# Fitting a nanobody to a mixed protein surface

How does a binder cover a surface where charged and oily side chains sit side by side? Burying nonpolar groups releases ordered water, but burying a charge costs energy unless a partner replaces its hydration. That is the problem posed by this site of helix, strand and loop on the UPF0102 protein DRP58_08955, from Spirochaetota.

Target sequence: MNNISSSRQKVELGEKGEKIAEEYLKDCGYQILKRNYMVGHSDIDILAKNNDFLVFIEVRTKSNSDRGMPEDTLTKKKLWRMKKTAELYITFNHYQGLARLDAVCIVLDNLDKVRHIEHYEGVG

Starting nanobody: QVQLVESGGGLVQAGGSLRLSCAASGYTSSIVATGWFRQAPGKEREGVAAMDSGDDATLYADSVKGRFTISRDKGKNTVYLQMDSLKPEDTATYYCAAVNRDLFASAFYQWGQGTQVTVSS

The two are predicted to dock like this:
Amino acid sequence: MNNISSSRQKVELGEKGEKIAEEYLKDCGYQILKRNYMVGHSDIDILAKNNDFLVFIEVRTKSNSDRGMPEDTLTKKKLWRMKKTAELYITFNHYQGLARLDAVCIVLDNLDKVRHIEHYEGVG
Amino acid sequence: QVQLVESGGGLVQAGGSLRLSCAASGYTSSIVATGWFRQAPGKEREGVAAMDSGDDATLYADSVKGRFTISRDKGKNTVYLQMDSLKPEDTATYYCAAVNRDLFASAFYQWGQGTQVTVSS
């Protein structure tokens, strides 16, 4: 049975993961443009530039070594939604350059330290 | 190719409403999104609203949220922009544009010729 503390912990985990992903991407030379940008009914977790690419990043975070990896939550339906969200943003901003969909997948331990972080370029 | 024709512009007093139409013809099945843009004299063209052709997800400029609504009629291959509570600052030439399927290569935009909207105080 879930309780209020468990639900709050899941929200806080996601927010922590997004901050970690942003710092990771900056360290890799990405220029962060936006975080948590609402597009229609969906968010872009992180929007960034890297070299000639406009990069739409989905952040997936899990706590501890629970069953499965954060990558397992990147379903075909989620990837399709990410692509549609990116296309809408690109249209709105009249962007004519290259674009890419990425995922940053993070596992945190019970002290909120990074156990694993994996960056998947070109997931779409 | 896709051809786009805008209509519905005109002169309206502040607080008034207009509905713009963007009729598409040609190879419309290749369109992944349609957008409305505007350009006032001396300013760069800016995005106003966009709509995904698949799931009808929308995006609006902050300056028009709550006042403008993008919609479509799938049977007529037409996208609309309902503009309510118009302000003099909305005065511009309004353009529609369609984007073809090419996210991972350069996007290919096809533009209409524009329709003038003038909002008087």

Every structure and binding outcome here is computed, and none is measured. Numbering runs sequentially along each chain, without an antibody scheme. Mutations are always in the binder, whose variable loops are called CDRs.

## 1. F108V

F108 lies in CDR3 and has no assignable partners, because the starting design cannot be docked reliably. Does F108V raise, lower or preserve binding?

Prediction: It raises it, and the variant becomes the current lead. V108 has no lasting contact with the target, so any benefit is probably indirect, perhaps through loop shape.

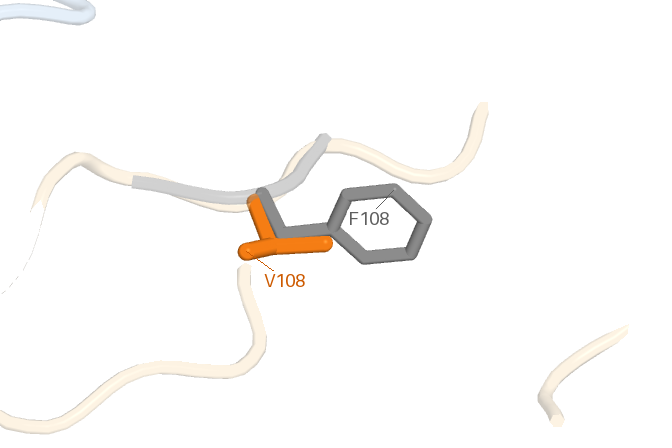
F108V has no target residue near enough to draw; close-ups show old side chains gray, new ones orange and target residues blue. Here and below, any dashes link polar atoms that lie close in one sampled model; a bond that most other predictions lack is treated as absent in the text.

## 2. D102S

D102, in CDR3, forms a salt bridge with target K83. How does binding shift, if at all, with D102S?

Prediction: It shifts downward, and the pose becomes uncertain. Serine cannot supply the negative charge, which may help at this stage.

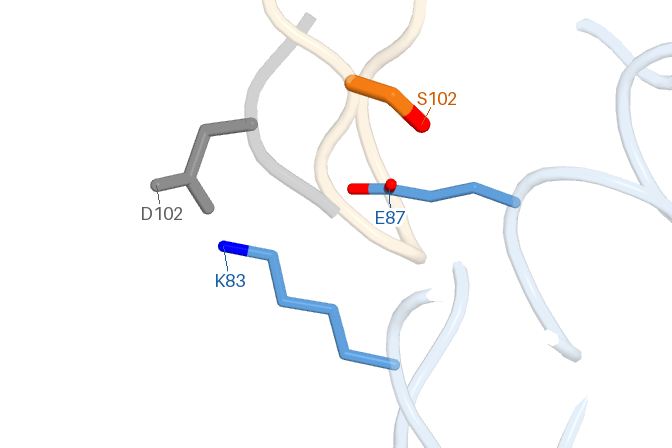
D102S, laid onto the earlier pose, beside target K83 and E87.

## 3. L59H

L59, in CDR2, rests against target V39, L88 and F92. True or false: L59H changes binding very little.

Prediction: False; binding deteriorates sharply, leaving no dependable pose. A polar ring probably suits this oily patch poorly.

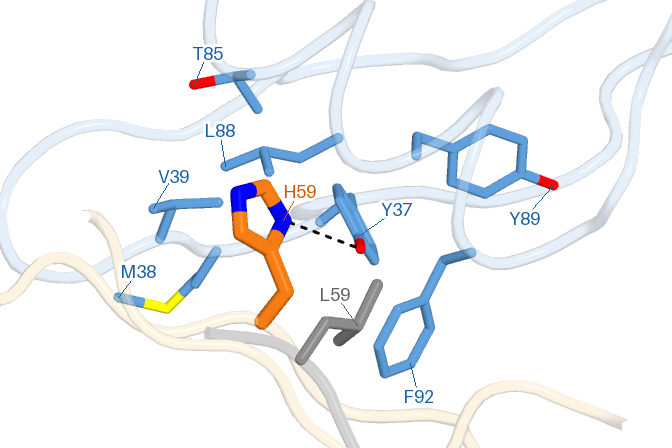
L59H with target residues including V39, L88 and F92.

## 4. T58N and F104I

T58 in CDR2 makes a backbone hydrogen bond with target G40, while F104 in CDR3 leans on target G124. Is T58N with F104I an improvement?

Prediction: No, it is a setback. N58 keeps the backbone bond, but I104 only grazes target L98 and A99. Binder D52 and D102 lose their salt bridges to target K84 and K83. Either mutation could be responsible.

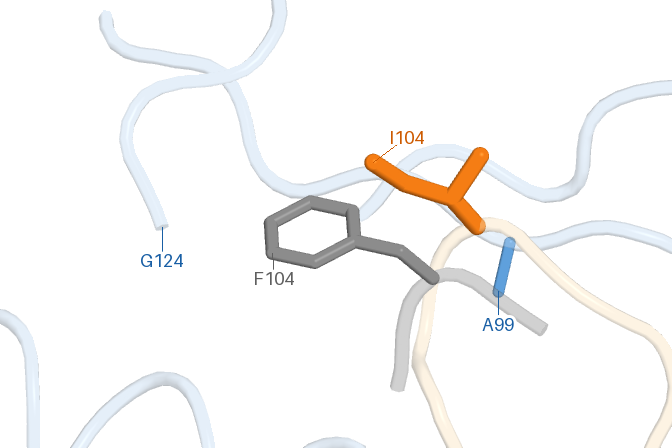
F104I with target A99 and G124.

## 5. A50L and L103F

A50 in CDR2 touches target F92, and L103 in CDR3 meets target K83, A86, A99 and L101. Do A50L and L103F together raise, lower or preserve binding?

Prediction: They lower it, and no trustworthy pose emerges. Both add bulk at existing contacts, so either may crowd the interface.

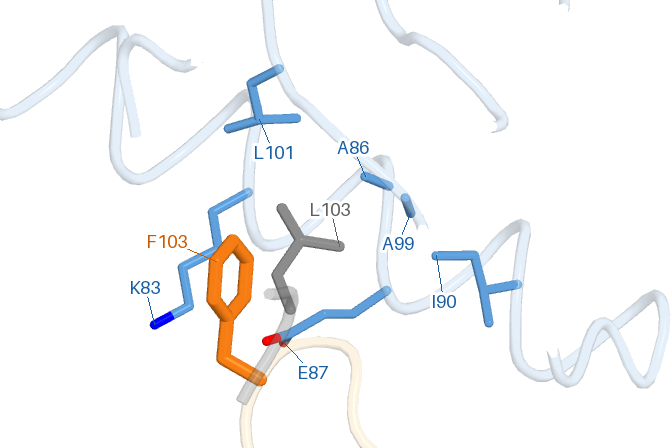
L103F with target residues including K83, A86, A99 and L101.

## 6. L59I

Return to CDR2's L59, against target V39, L88 and F92. How does binding shift, if at all, with L59I?

Prediction: It stays about level, and the current lead is retained. I59 reaches the same partners, although binder F104 leaves target G124. Similar size and nonpolar character apparently suffice.

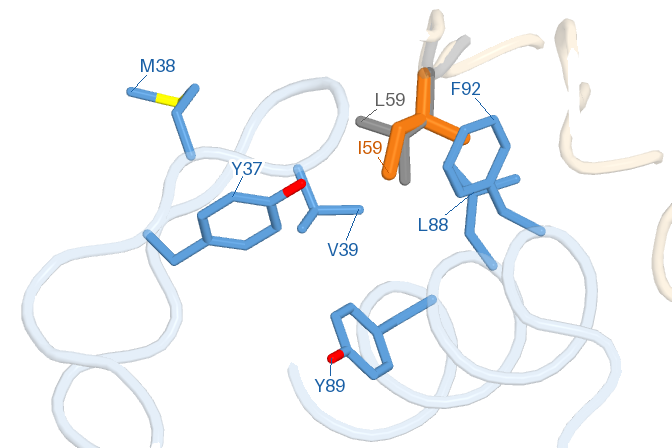
L59I with target residues including V39, L88 and F92.

## 7. L59A

Now alanine replaces that leucine beside target V39, L88 and F92. True or false: L59A changes binding very little.

Prediction: False; binding deteriorates greatly, and the placement becomes unreliable. Histidine, isoleucine and alanine together suggest that this position needs both nonpolar character and enough bulk.

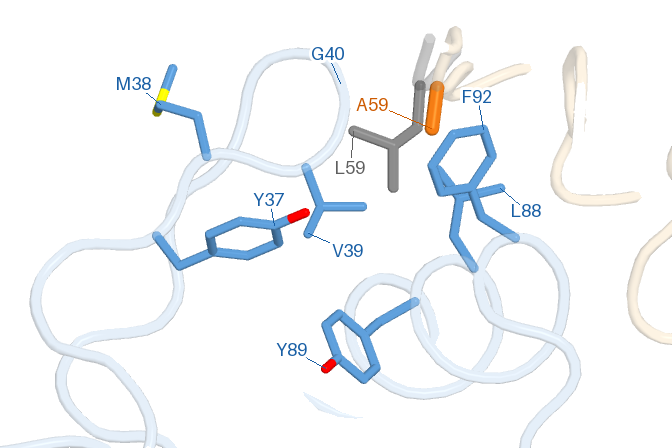
L59A with target residues including V39, L88 and F92.

## 8. Y109F

Y109, in CDR3, lies against target T91, H94 and Q96 and hydrogen-bonds to the backbone of target I90 and Y95. Is Y109F an improvement?

Prediction: Yes, and it becomes the current lead. F109 keeps the packing without the hydrogen bonds. Binder D102 loses its salt bridge, which is evidently dispensable here, and binder L103 leaves target A86 and A99. The contacts do not explain the gain, though the hydroxyl may have been costly to bury.

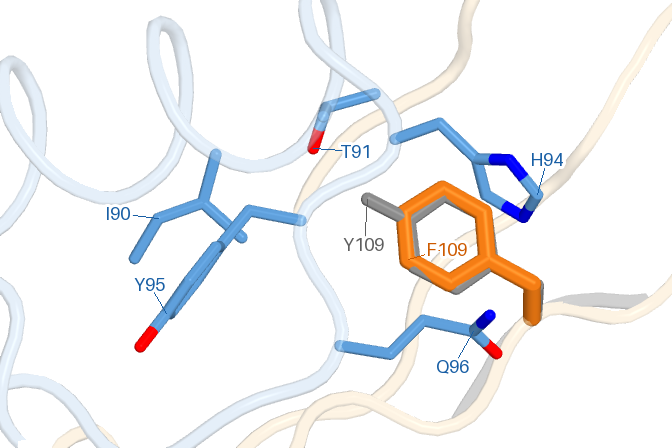
Y109F with target I90, T91, H94, Y95 and Q96.

## 9. D55N and L103I

D55 in CDR2 contacts target W80, and L103 in CDR3 now touches target K83 and L101. Do D55N and L103I together raise, lower or preserve binding?

Prediction: They raise it, and both are carried forward. N55 meets target W80 and K84, while I103 moves to target E87 and I90. Binder F104 takes over target K83 and L101, and binder R101 leaves target I90. This repacking may help, but neither mutation can be credited alone.

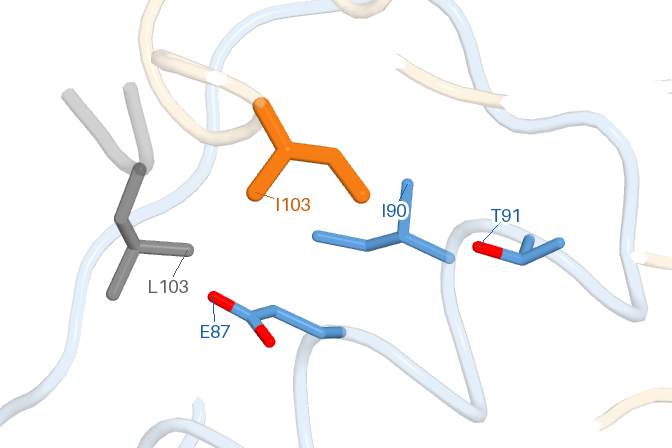
L103I, with the old binder laid onto the new pose, beside target E87, I90 and T91.

## 10. G54T and F104V

G54 in CDR2 brushes target W80 and K84. F104 in CDR3 nestles among target K83, A86, I90, A99 and L101, with a backbone hydrogen bond to A99. How does binding shift, if at all, with G54T and F104V?

Prediction: It shifts steeply downward. Target K84 gains a hydrogen bond from binder T54 and a salt bridge from binder D52, but loses binder N55. V104 merely skims target A99. Lost ring packing is a plausible cause, though G54T may contribute.

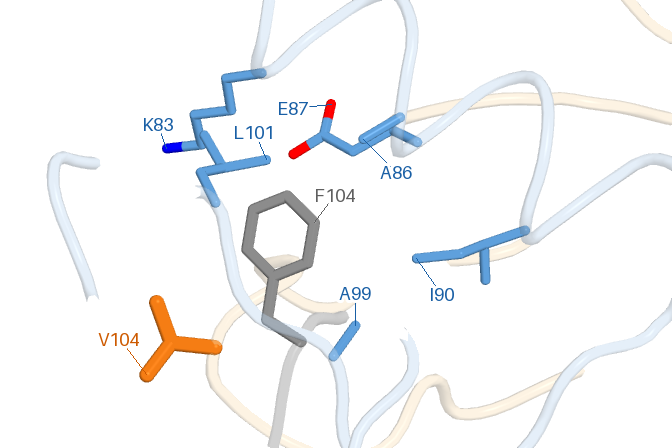
F104V with target K83, A86, E87, I90, A99 and L101.

## 11. V99Y

V99, in CDR3, sits against target T91. True or false: V99Y changes binding very little.

Prediction: False; binding deteriorates badly. Y99 reaches target E87, I90 and T91, and binder F109 gains target I90. However, binder A61, F104 and S106 lose contacts with target F92, K83 and Q96, respectively. The larger ring probably wedges its neighbors out of place.

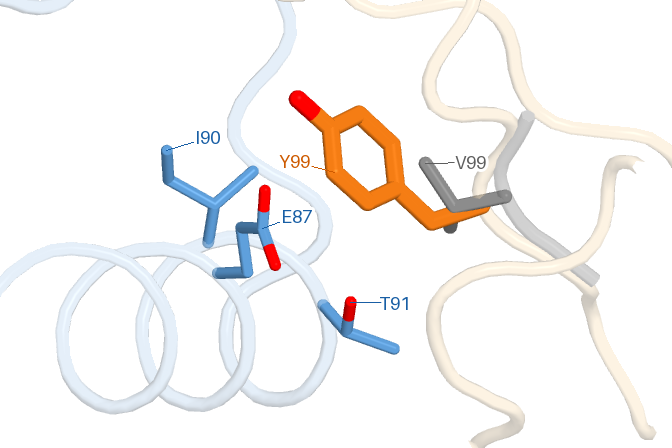
V99Y with target E87, I90 and T91.

## 12. G35D

G35, in CDR1, makes only glancing contact with target T91. Is G35D an improvement?

Prediction: No, it is a major setback, with no convincing pose. Aspartate may force bulk and an unpaired charge into a tight space.

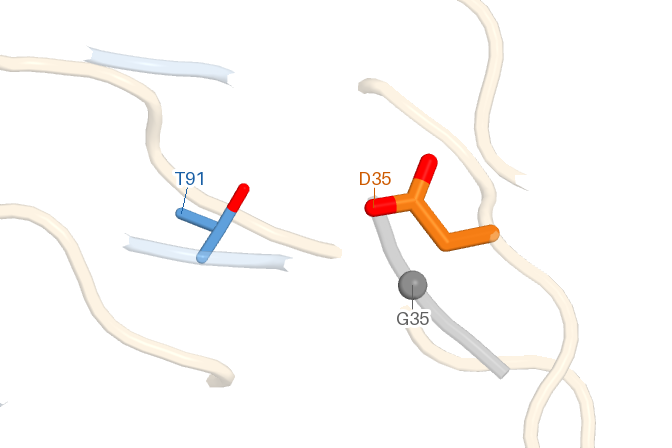
G35D with target T91.

## 13. F109Y

F109, in CDR3, lies against target T91, H94 and Q96. Does restoring tyrosine with F109Y raise, lower or preserve binding?

Prediction: It lowers it greatly, and the pose is no longer secure. The direction agrees with step 8. Tyrosine did allow a pose earlier, so the repacking in step 9 may have left less room for its hydroxyl.

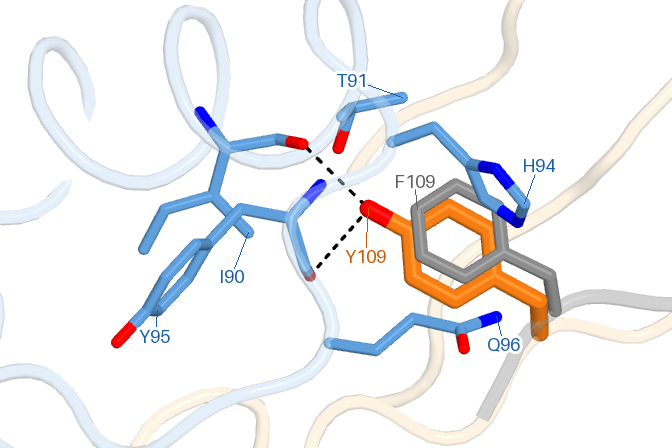
F109Y with target I90, T91, H94, Y95 and Q96.

## 14. F104W and A107S

In CDR3, F104 occupies its pocket around target A86, I90 and L101, while A107 brushes target I90, Y95 and Q96. How does binding shift, if at all, with F104W and A107S?

Prediction: It shifts downward. W104 keeps most partners and the backbone bond to target A99, but trades target I90 for target F56. S107 hydrogen-bonds to the backbone of target Y95, while binder S106 loses its bond to target Q96. Either mutation may unsettle the loop.

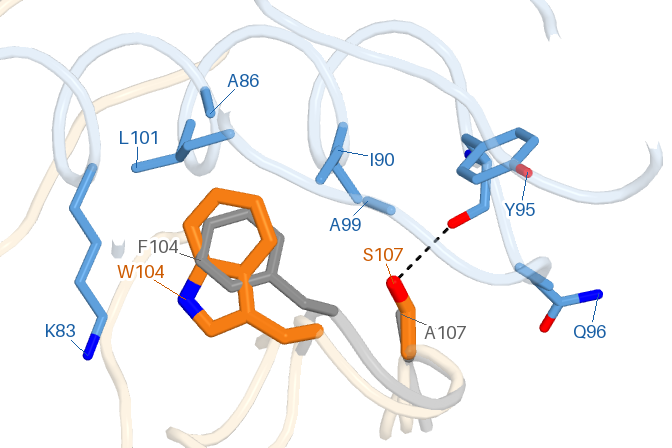
F104W and A107S with target residues including A86, I90, Y95, Q96 and L101.

## 15. F109K

Consider again CDR3's F109, against target T91, H94 and Q96. True or false: F109K changes binding very little.

Prediction: False; binding deteriorates severely, without a credible pose. Lysine exchanges a flat ring for a flexible, charged chain. As with tyrosine, a polar tip seems unwelcome.

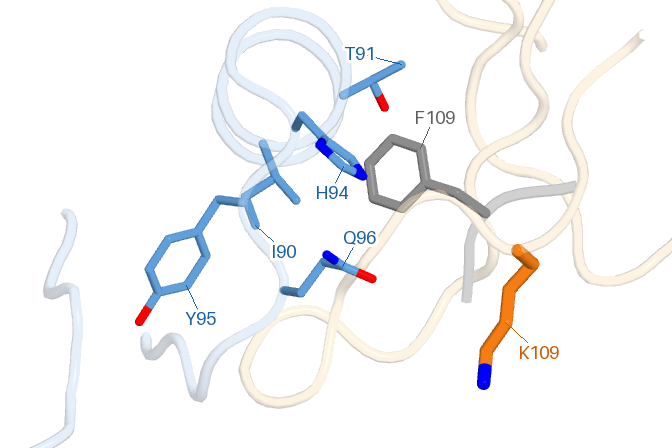
F109K, laid onto the earlier pose, beside target residues including T91, H94 and Q96.

## 16. V32H

V32, in CDR1, rests on target E87. Is V32H an improvement?

Prediction: No, it loses ground. H32 still touches target E87, and binder D52 gains a salt bridge to target K84. These contacts leave the decline unexplained.

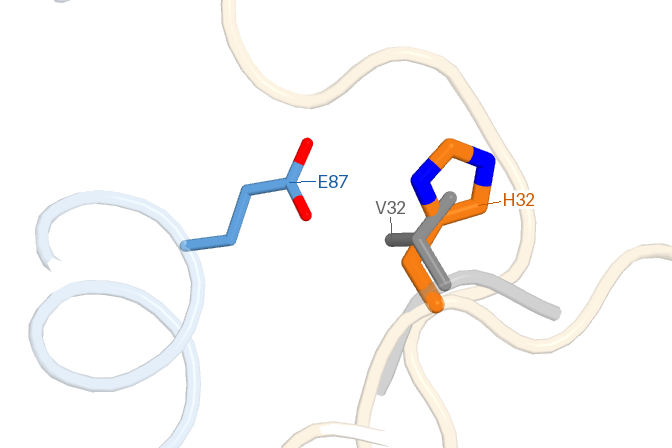
V32H with target E87.

## 17. D52N

D52, in CDR2, touches target K84 and L88, with its negative charge close to that of target E87. Does D52N raise, lower or preserve binding?

Prediction: It raises it, giving a new current lead. N52 stays against target K84 and hydrogen-bonds to its backbone and to target E87. Binder F104 also gains contact with target E87. The neutral amide probably turns repulsion into attraction while keeping nearly the same shape.

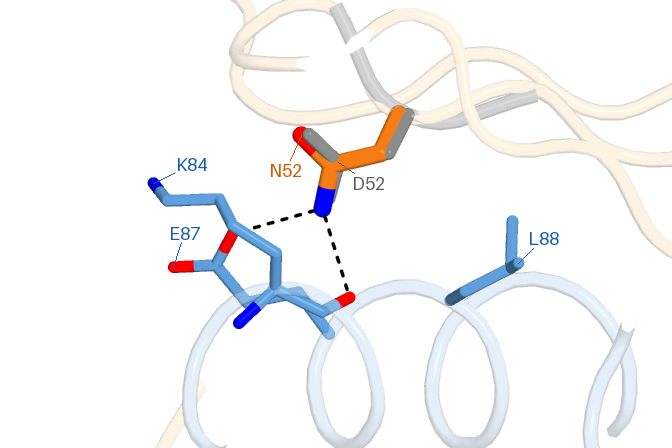
D52N with target K84, E87 and L88.

## 18. T34L and S106L

T34 in CDR1 grazes target T91, and S106 in CDR3 hydrogen-bonds to the backbone of target Q96. Is binding shifted up, down or not at all by T34L with S106L?

Prediction: It shifts downward. L34 still only grazes target T91, while L106 gives up the hydrogen bond and lies against target G97. That trade may be unfavorable, though the mutations are not tested separately.

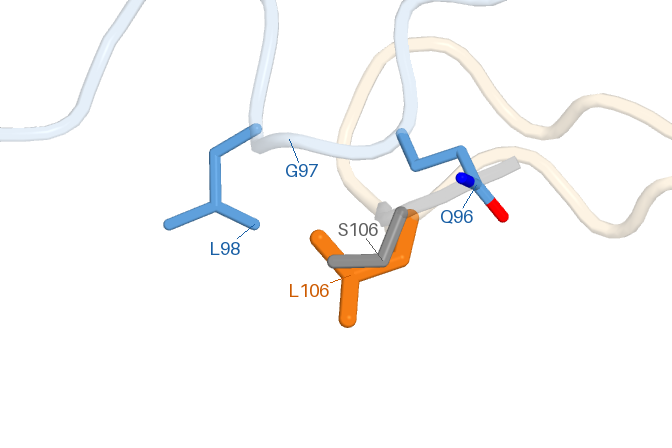
S106L with target Q96, G97 and L98.

## What this target wants from a binder

The best design comes from step 17 and carries D52N, D55N, L103I, F108V and Y109F. It has a confidently modelled interface and is predicted to bind far better than the start.

Final nanobody: QVQLVESGGGLVQAGGSLRLSCAASGYTSSIVATGWFRQAPGKEREGVAAMNSGNDATLYADSVKGRFTISRDKGKNTVYLQMDSLKPEDTATYYCAAVNRDIFASAVFQWGQGTQVTVSS

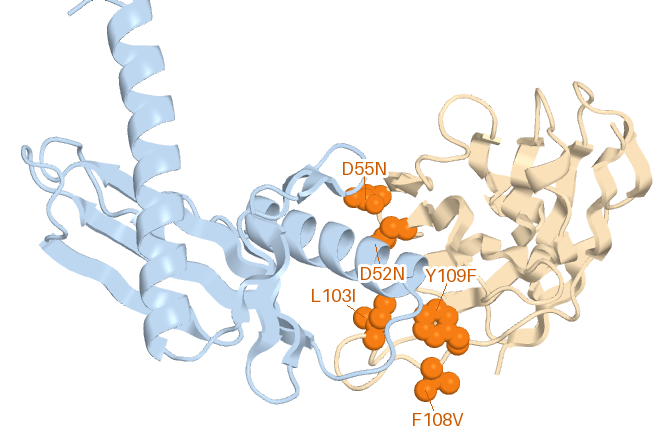
The final complex, with the target pale blue, the binder pale orange and side chains that differ from the start as orange spheres.

The predictions favor well-fitted nonpolar side chains: leucine or isoleucine at binder position 59 against target V39, L88 and F92, and phenylalanine at 109 against target T91, H94 and Q96. Binder F104 fills the pocket around target A86, I90 and L101, with binder I103 alongside, though neither position is varied alone. Framework residues F37, A61 and W111 complete the cover over target F92 and H94.

Among polar contacts, the predictions favor a neutral amide at binder position 52, facing target K84 and E87. The best design also keeps binder N55 against target W80 and K84, and binder S106 bonded to the backbone of target Q96.

They disfavor a small or polar residue at binder position 59, a polar tip at 109, an acid at 35 or 52, and a large ring at 99. An added hydrogen bond or salt bridge does not by itself bring better predicted binding; the fit of the whole interface appears to matter more.